User: The target is an HTH hxlR-type domain-containing protein from Archaea, and the binder is a 66-residue miniprotein.
Target sequence: MLNEKCYVEDLLTYLGKKWTLPILRYLFGHNKLRFNELMKHIGEITPRSLSQRLKELIGLGIINKQQFNEIPPRVEYSLTESGRDLTNFFKGLEEWGKKWGEKTFLKTQFYRDEMLLSIKRE
Starting binder, the first reference: MLRRLALAKGLSKKDARDMINYLFAIVDTATDAELKAIVRYYLSGEDADEMFAAFKNAVATGEDPD

Modelled complex:
């Protein structure tokens, strides 16, 4: 009887790191993006954090980096074949959002706004 | 801290942002000469040396990109 290791839990641990899913979401939606474009799309990420997450994703073989011989250098990121296979799950998330998103997030947004007014930040 | 230093050295907000982004985009594979070349595209003389030293320190400490 063949026992296959399931790598889903390993993957979920990695996907759960801050910024990883936003990076993959924008690369899924665009053929390639430059570093500054990812910074702009994500908005609240620092250059160091983006650099670290991109390095990790490159090391996993999920994204590709192409550097052009220029000064200042142009660097472009894109999904590998593995990354494209991985990020297909965004299609399912989009379908879920179409069916359930309004019911789920209008109510959650309402609570989030109330919590923001009452959250202790001191 | 890097952004504030770049602004203090006279860079516009756009140039400070772009310089820092270029540096971090290649930091993992770049030589010091390549990093210095980016800084010297934006700054000269002692300002460039100070900016490069600050960047290297931020990378080494791991905690203060600003």
């Amino acid at each position: 009887m063949l026992n296959e290791k399931c790598y889903v839990e390993d993957l979920l641990t990695y996907l759960g790191k801050k910024w990883t899913l936003p990076i993959l979401r924008y690369l899924f939606g665009h053929n390639k993006l430059r570093f500054n474009e990812l910074m702009k799309h994500i908005g609240e990420i620092t250059p160091r954090s983006l650099s670290q997450r991109l390095k990790e994703l490159i090391g996993l073989g999920i994204i590709n980096k192409q550097q052009f011989n220029e000064i200042p250098p142009r660097v472009e990121y894109s999904l590998t074949e593995s990354g494209r296979d991985l990020t297909n799950f965004f299609k399912g998330l989009e379908e879920w959002g179409k069916k359930w998103g309004e019911k789920t997030f209008l109510k959650t947004q309402f609570y989030r706004d109330e919590m923001l007014l009452s959250i202790k930040r001191e | 801290m890097l952004r504030r230093l770049a602004l203090a050295k006279g860079l516009s907000k756009k140039d400070a942002r772009d310089m820092i982004n270029y540096l971090f985009a290649i930091v993992d594979t770049a030589t010091d000469a390549e990093l210095k070349a980016i800084v010297r595209y934006y700054l000269s003389g002692e300002d460039a040396d100070e900016m490069f030293a600050a960047f290297k320190n931020a990378v080494a400490t791991g905690e203060d990109p600003d």
Every structure and binding effect discussed here is computed, not measured, and may be wrong.
The first design carries D18E+N21S+V27Q. On the binder's helix 2, N21 packs against the target's F35 and N36 and hydrogen-bonds to N36, while D18 only grazes N36. V27, in the loop after that helix, lightly touches S51. What does the trio do?

Reply: It is predicted to be strongly damaging, so the reference stays as it is. The model no longer settles on a trustworthy binding arrangement, which leaves no new contacts to read. Serine is shorter than asparagine and may reach N36 less well, but the three mutations are not separated.

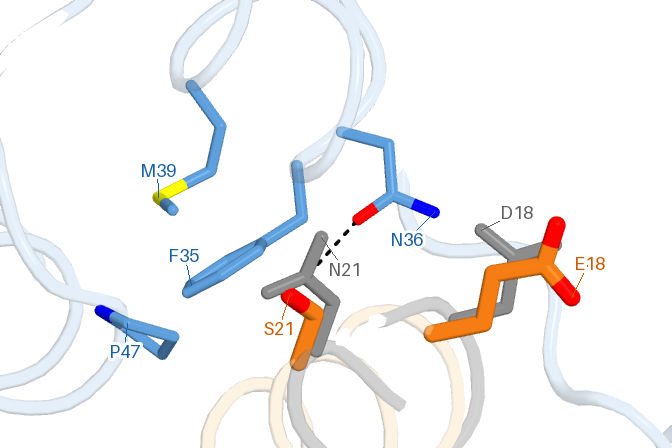
D18E and N21S near the target's F35, N36, M39 and P47, with old side chains gray, new ones orange and target residues blue. The close-ups each come from a single predicted structure, whose polar contacts are dashed; the discussion ignores those that don't recur across predictions.

User: Next is F24Y+A25Q+Y42F. F24, on helix 2, packs on the target's P47, R48 and S51, and its backbone hydrogen-bonds to S51. A25 beside it packs on F35 and V75, with a backbone hydrogen bond to K65. Y42, on helix 3, just brushes P72.

Reply: This design is a poorer predicted binder, and the reference is kept. Y24 and Q25 hold the same contacts as the residues they replace, but F42 loses the light touch on P72, and V59 on helix 4 loses its backbone hydrogen bond to R48. One possible reason is that glutamine is large and polar for a spot beside F35 and V75.

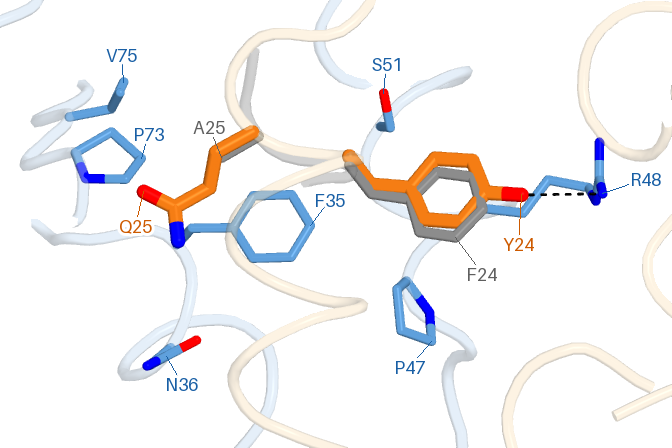
F24Y and A25Q beside the target's F35, N36, P47, R48, S51, P73 and V75.

User: What about I26R by itself? I26 sits near the end of helix 2 and packs on the target's P73.

Reply: The mutation is predicted to weaken binding severely, and the reference does not change. No reliable placement of the binder emerges, so R26 has no contacts to report. Since this is a single change, the loss belongs to it: a long, charged side chain probably suits the proline surface less well than a greasy isoleucine.

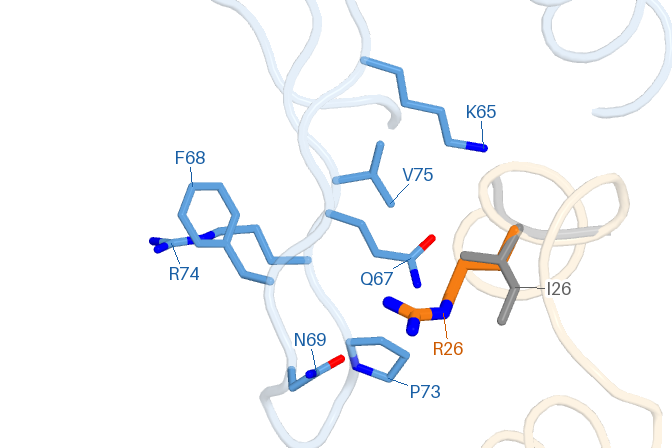
I26R near the target's K65, Q67, F68, N69, P73, R74 and V75.

User: Now R4K+F24Y+A30G. R4 on helix 1 and A30 in the loop after helix 2 have no steady contact with the target. F24 still packs on P47, R48 and S51.

Reply: The modelled interface improves, and all three mutations enter the reference. Y24 keeps every contact F24 had, including the backbone hydrogen bond to S51. Elsewhere, A37 now packs on the target's I71 and P65 on its P47, while V59 loses its hydrogen bond to R48. Tyrosine keeps the aromatic ring and adds a polar hydroxyl, which this site apparently accepts, but the gain can't be assigned to any one of the three.

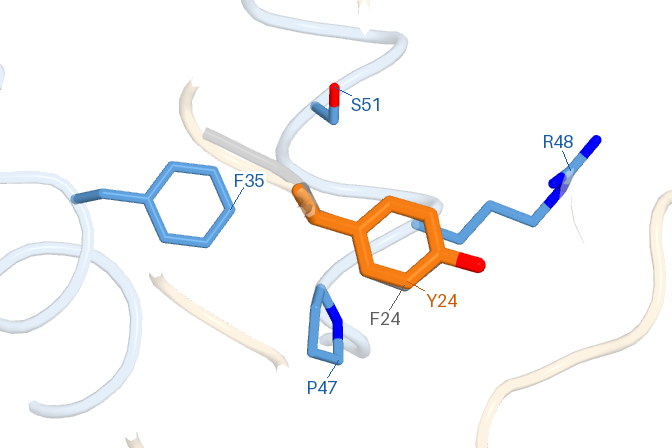
F24Y against the target's F35, P47, R48 and S51.

User: On that new reference, try D18M+N21D+P65N. D18 grazes N36, N21 packs on F35 and N36 and hydrogen-bonds to N36, and P65, in the C-terminal loop, packs on P47.

Reply: The combination is predicted to be damaging, and the reference stands. M18 gains real packing on N36, but D21 keeps only its packing and loses the hydrogen bond, and N65 no longer holds P47. Asparagine's neutral amide may suit N36 better than a negatively charged acid, though the loss at P65 could matter too.

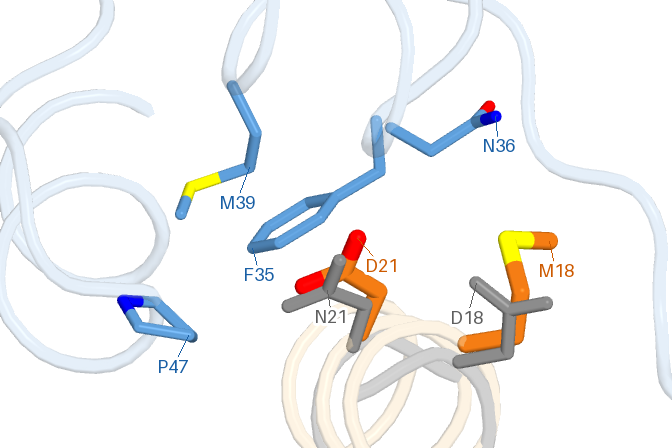
D18M and N21D facing the target's F35, N36, M39 and P47.

User: How does D18N+Y24W+A58Y fare? D18 and A58, the latter on helix 4, merely graze N36 and R48 respectively. Y24 packs on P47, R48 and S51.

Reply: It is predicted to be tolerated: binding comes out about the same, and the reference is not replaced. W24 keeps the tyrosine's contacts and adds F35, N18 still grazes N36, and Y58 makes a backbone hydrogen bond to R48. P65 lets go of P47. A second large aromatic seems acceptable at position 24, at least in this company.

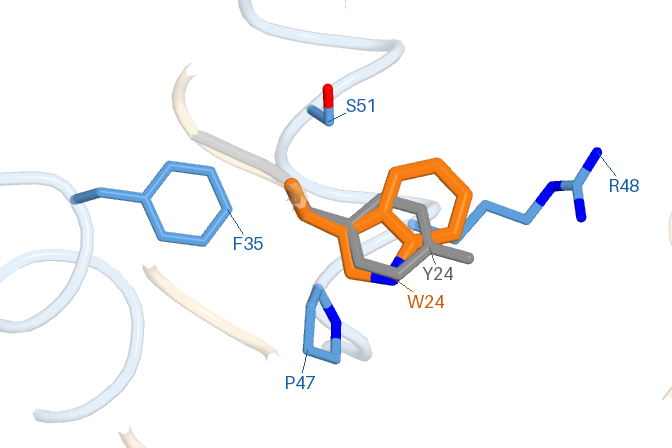
Y24W packed among the target's F35, P47, R48 and S51.

User: And A25K+A37V+G62D? A25 packs on F35 and V75, A37 on helix 3 packs on I71, and G62, in the C-terminal loop, lightly touches R48.

Reply: Predicted binding drops sharply, so the reference remains. The model gives no dependable pose, and the new contacts are unknown. A long, charged lysine in place of a small alanine next to F35 and V75 is a likely problem, but the other two mutations may share the blame.

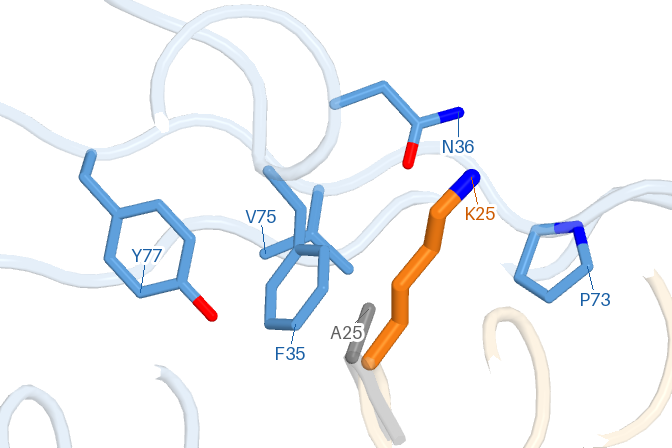
A25K near the target's F35, N36, P73, V75 and Y77.

User: Consider Y22S+Y24G+T29Y. Y22 packs on the target's P72 and P73, Y24 on P47, R48 and S51. T29, in the loop after helix 2, just touches K65 and Q67.

Reply: This is a far poorer predicted binder, and the reference holds. No binding arrangement is modelled with confidence. Two aromatic side chains disappear from helix 2 at once, which probably costs much of the packing on the prolines, although T29Y is untested alone.

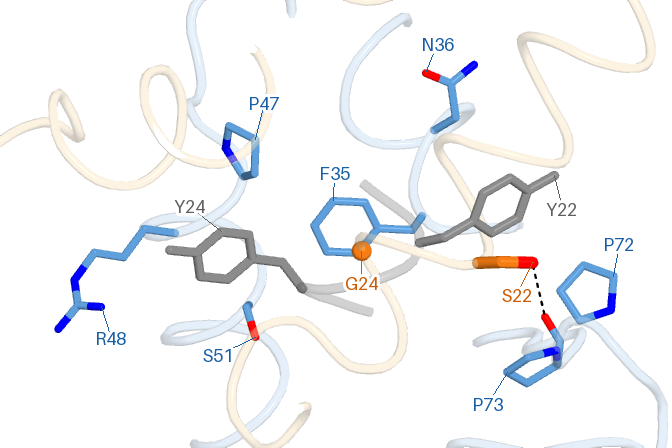
Y22S and Y24G beside the target's F35, N36, P47, R48, S51, P72 and P73.

User: What happens with A25L+D28Q+I38L? A25 packs on F35 and V75. D28, in the loop after helix 2, packs on K55 and forms a salt bridge with it. I38 on helix 3 packs on P73.

Reply: The modelled interface deteriorates badly, and the reference is unchanged. Its geometry is too uncertain to list contacts. Glutamine has no charge to pair with K55, and leucine is bulkier than alanine at position 25; either could contribute.

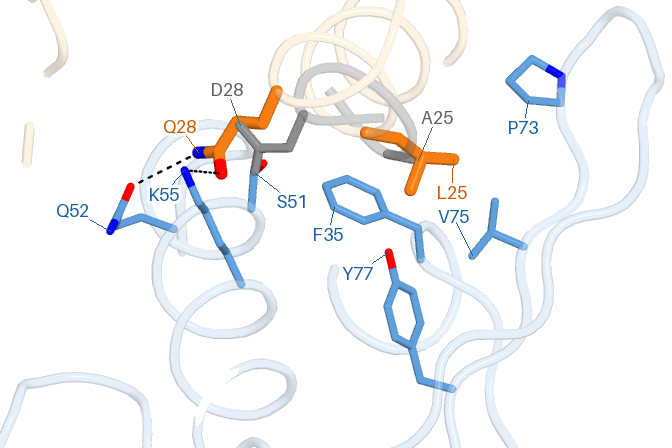
A25L and D28Q around the target's F35, S51, Q52, K55, P73, V75 and Y77.

User: D18E+N21S returns, this time with A58K. As before, N21 packs on F35 and N36 and hydrogen-bonds to N36, while D18 and A58 only graze N36 and R48.

Reply: Binding is again predicted to weaken greatly, and the reference stays. Here the contacts can be read. S21 keeps its hydrogen bond to N36 but packs only on F35, E18 loses touch with the target, and K58 makes a backbone hydrogen bond to R48. I26 gains packing on Q67, T29 a hydrogen bond to Q67, and D66 packing on T46, while P65 leaves P47. These mixed changes don't explain so large a drop.

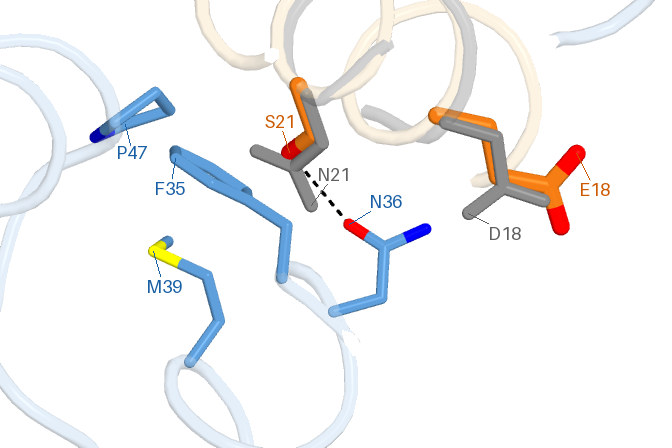
D18E and N21S near the target's F35, N36, M39 and P47.

User: Y22W is a single mutation. Y22 packs on both P72 and P73. Does a larger aromatic help?

Reply: No, it is predicted to be damaging, and the reference keeps its tyrosine. W22 packs on P72 but not P73. Nearby, A25 loses V75 and A37 loses I71, while T29 gains a hydrogen bond to Q67. The bulkier ring system probably fits less well here, disturbing its neighbors.

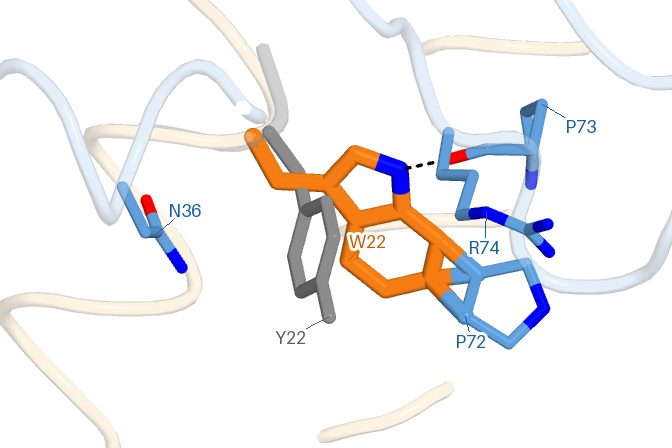
Y22W near the target's N36, P72, P73 and R74.

User: Then I26Q+V27T+A58W. I26 packs on P73, while V27 and A58 lightly touch S51 and R48.

Reply: This design is predicted to bind much more weakly, and the reference is retained. The complex is not modelled reliably enough to show new contacts. Polar glutamine is a doubtful substitute for isoleucine against P73, but the trio doesn't isolate it.

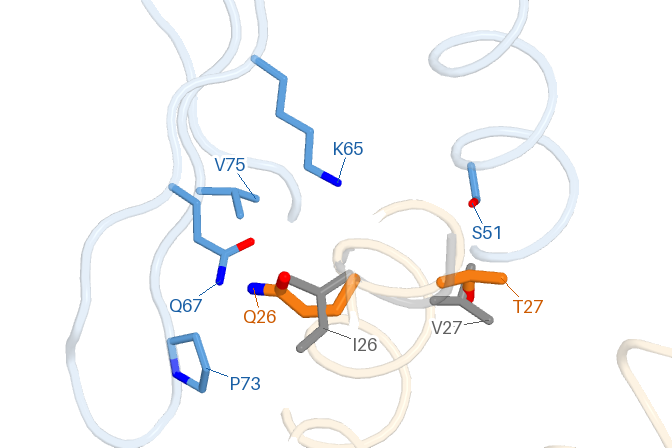
I26Q and V27T near the target's S51, K65, Q67, P73 and V75.

User: M1S+D32E+D49E changes the N-terminus, helix 3 and helix 4. None of the three old residues has a steady contact with the target.

Reply: The set is predicted to be advantageous, and all three join the reference. The new residues don't touch the target either, and no interface contact changes. Both aspartate-to-glutamate swaps preserve the negative charge, but the contacts offer no explanation for the gain.

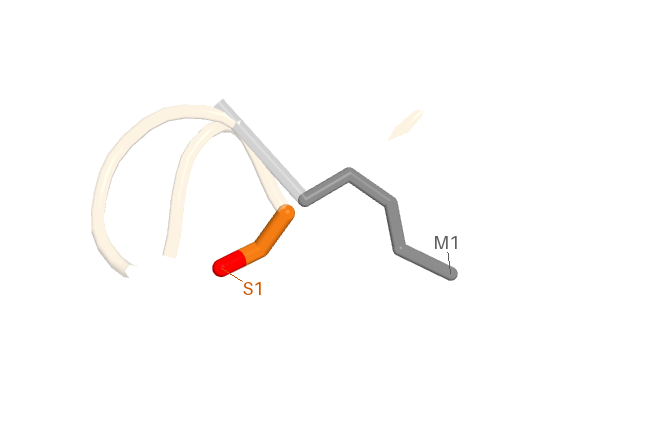
M1S at the binder's N-terminus, with no target residue close enough to be drawn.

User: With those in place, what of E34R+A37K+Y41K, all on helix 3? E34 lightly touches Q67, A37 packs on I71, and Y41 packs on P72.

Reply: It is predicted to be highly damaging, so the reference does not move. Yet R34 gains plenty: hydrogen bonds to the backbone of F68 and E70, and both a hydrogen bond to and packing on N69. K37 still packs on I71 and K41 on P72, while A25 loses V75. The contacts don't account for the result; the design does swap an acid, a small residue and an aromatic for three positive charges.

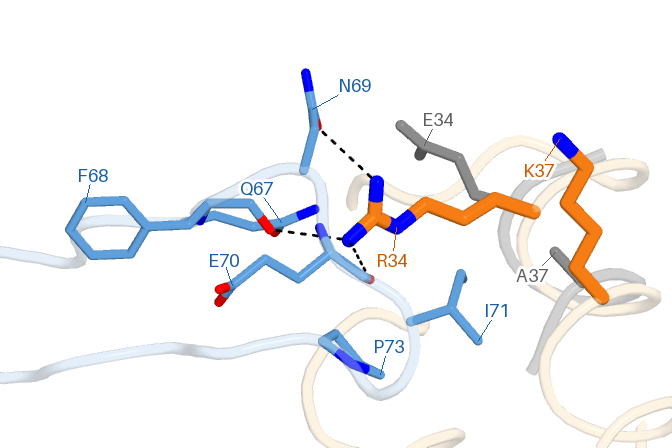
E34R and A37K near the target's Q67, F68, N69, E70, I71 and P73.

User: Y22H+Y24W+E63A is next. Y22 packs on P72 and P73, Y24 on P47, R48 and S51, and E63, in the C-terminal loop, grazes R48.

Reply: The design is a poorer predicted binder than the reference, which stays. H22 keeps P72 but loses P73. W24 retains all of the tyrosine's contacts, and A63 still grazes R48. A37 and P65 lose I71 and P47. Histidine's smaller ring may cover the two prolines less well, though the mutations are not tested apart.

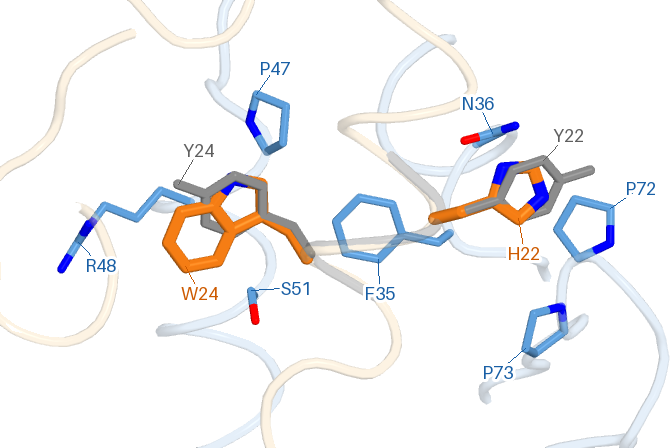
Y22H and Y24W beside the target's F35, N36, P47, R48, S51, P72 and P73.

User: Could more bulk help, as in N21W+A25L+P65Y? N21 packs on F35 and N36 with a hydrogen bond to N36, A25 packs on F35 and V75, and P65 on P47.

Reply: Predicted binding falls steeply, and the reference is kept. The model is unsure how this binder would sit, so contacts can't be compared. Two much larger side chains near F35 probably crowd the site, but P65Y can't be ruled out as a contributor.

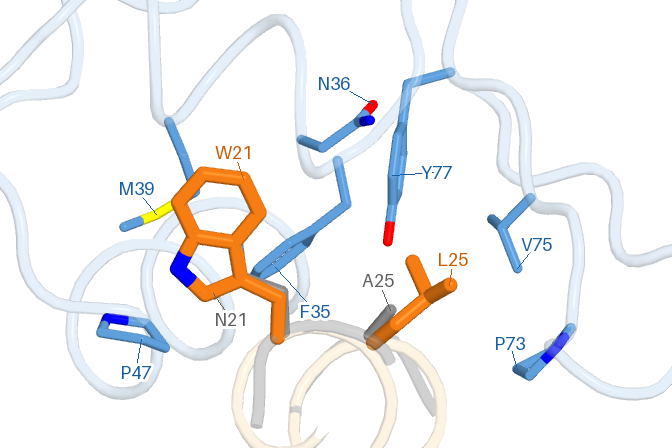
N21W and A25L near the target's F35, N36, M39, P47, P73, V75 and Y77.

User: And I38T alone? I38, on helix 3, packs on P73.

Reply: The mutation is predicted to strengthen binding, and it enters the reference. T38 still packs on P73, T29 now packs on K65, and E34 gains a hydrogen bond to Q67. A smaller, partly polar side chain seems sufficient at this spot, and the credit is the mutation's own.

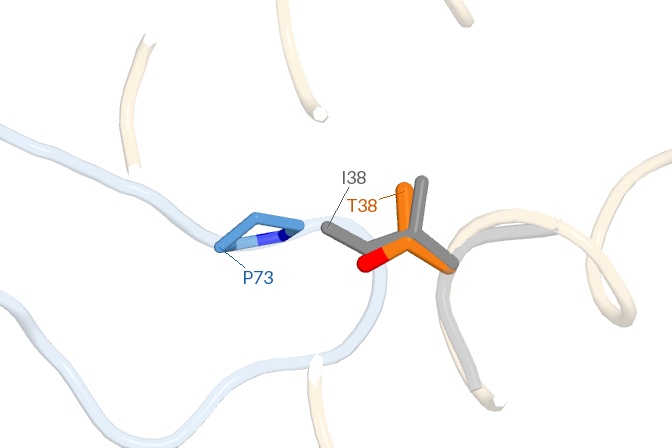
I38T against the target's P73.

User: Now A37W+G62W+D64Y. A37 packs on I71, G62 makes a backbone hydrogen bond to R48, and D64, also in the C-terminal loop, grazes T46 and R48.

Reply: This is predicted to be severely damaging, and the reference survives. W37 still packs on I71, and W62 packs on R48 but without the backbone hydrogen bond. Y64 has no steady contact. D28 gives up K55 for a salt bridge with K65, and P65 loses P47. The added aromatic bulk probably disturbs the surrounding fit, but which mutation is responsible remains open.

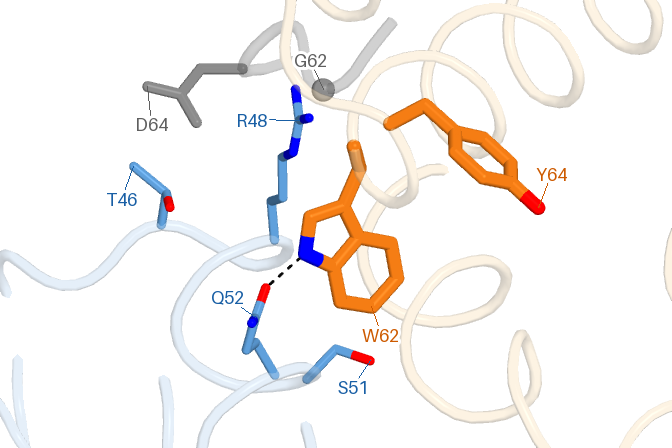
G62W and D64Y near the target's T46, R48, S51 and Q52.

User: Which design is best overall, and what does this target want from a binder?

Reply: The best is the reference with I38T, which also carries M1S, R4K, F24Y, A30G, D32E and D49E. It is a far better predicted binder than the starting design.
Best design: SLRKLALAKGLSKKDARDMINYLYAIVDTGTEAELKATVRYYLSGEDAEEMFAAFKNAVATGEDPD

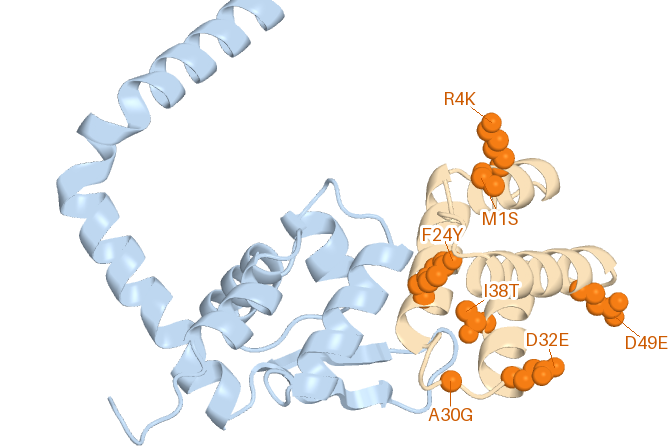
The whole final complex, with the target pale blue, the binder pale orange and the side chains that differ from the start shown as orange spheres.

The predictions favor a helix 2 that carries most of the interface. Position 22 wants tyrosine against P72 and P73: tryptophan alone is worse, and histidine and serine fail in company. Position 24 wants a large aromatic over P47, R48 and S51. Tyrosine sits in the best design, tryptophan has mixed results, and glycine appears only in a very poor design.

Position 21 favors asparagine, which packs on F35 and N36 and hydrogen-bonds to N36; every design with serine, aspartate or tryptophan there does worse. Position 25 favors small alanine beside F35 and V75, since glutamine, lysine and leucine all appear in losing designs. Position 26 needs a greasy side chain near P73. Arginine alone is strongly damaging, and glutamine fares no better in company.

Around this core, an acid at position 28 can pair with K55, and threonine at 38 is enough against P73. Small alanine at 37 is the safer choice beside I71, because valine, lysine and tryptophan all come in much weaker designs. Those tests are combined, so that advice is tentative. So is keeping G62 and P65 near R48 and P47, especially as one design loses the P65 contact at no predicted cost.

What to avoid, then, is charge or extra bulk in the tight helix 2 positions, and judging a design by its number of contacts: E34R+A37K+Y41K gains several and still does badly, while M1S+D32E+D49E gains none and does better.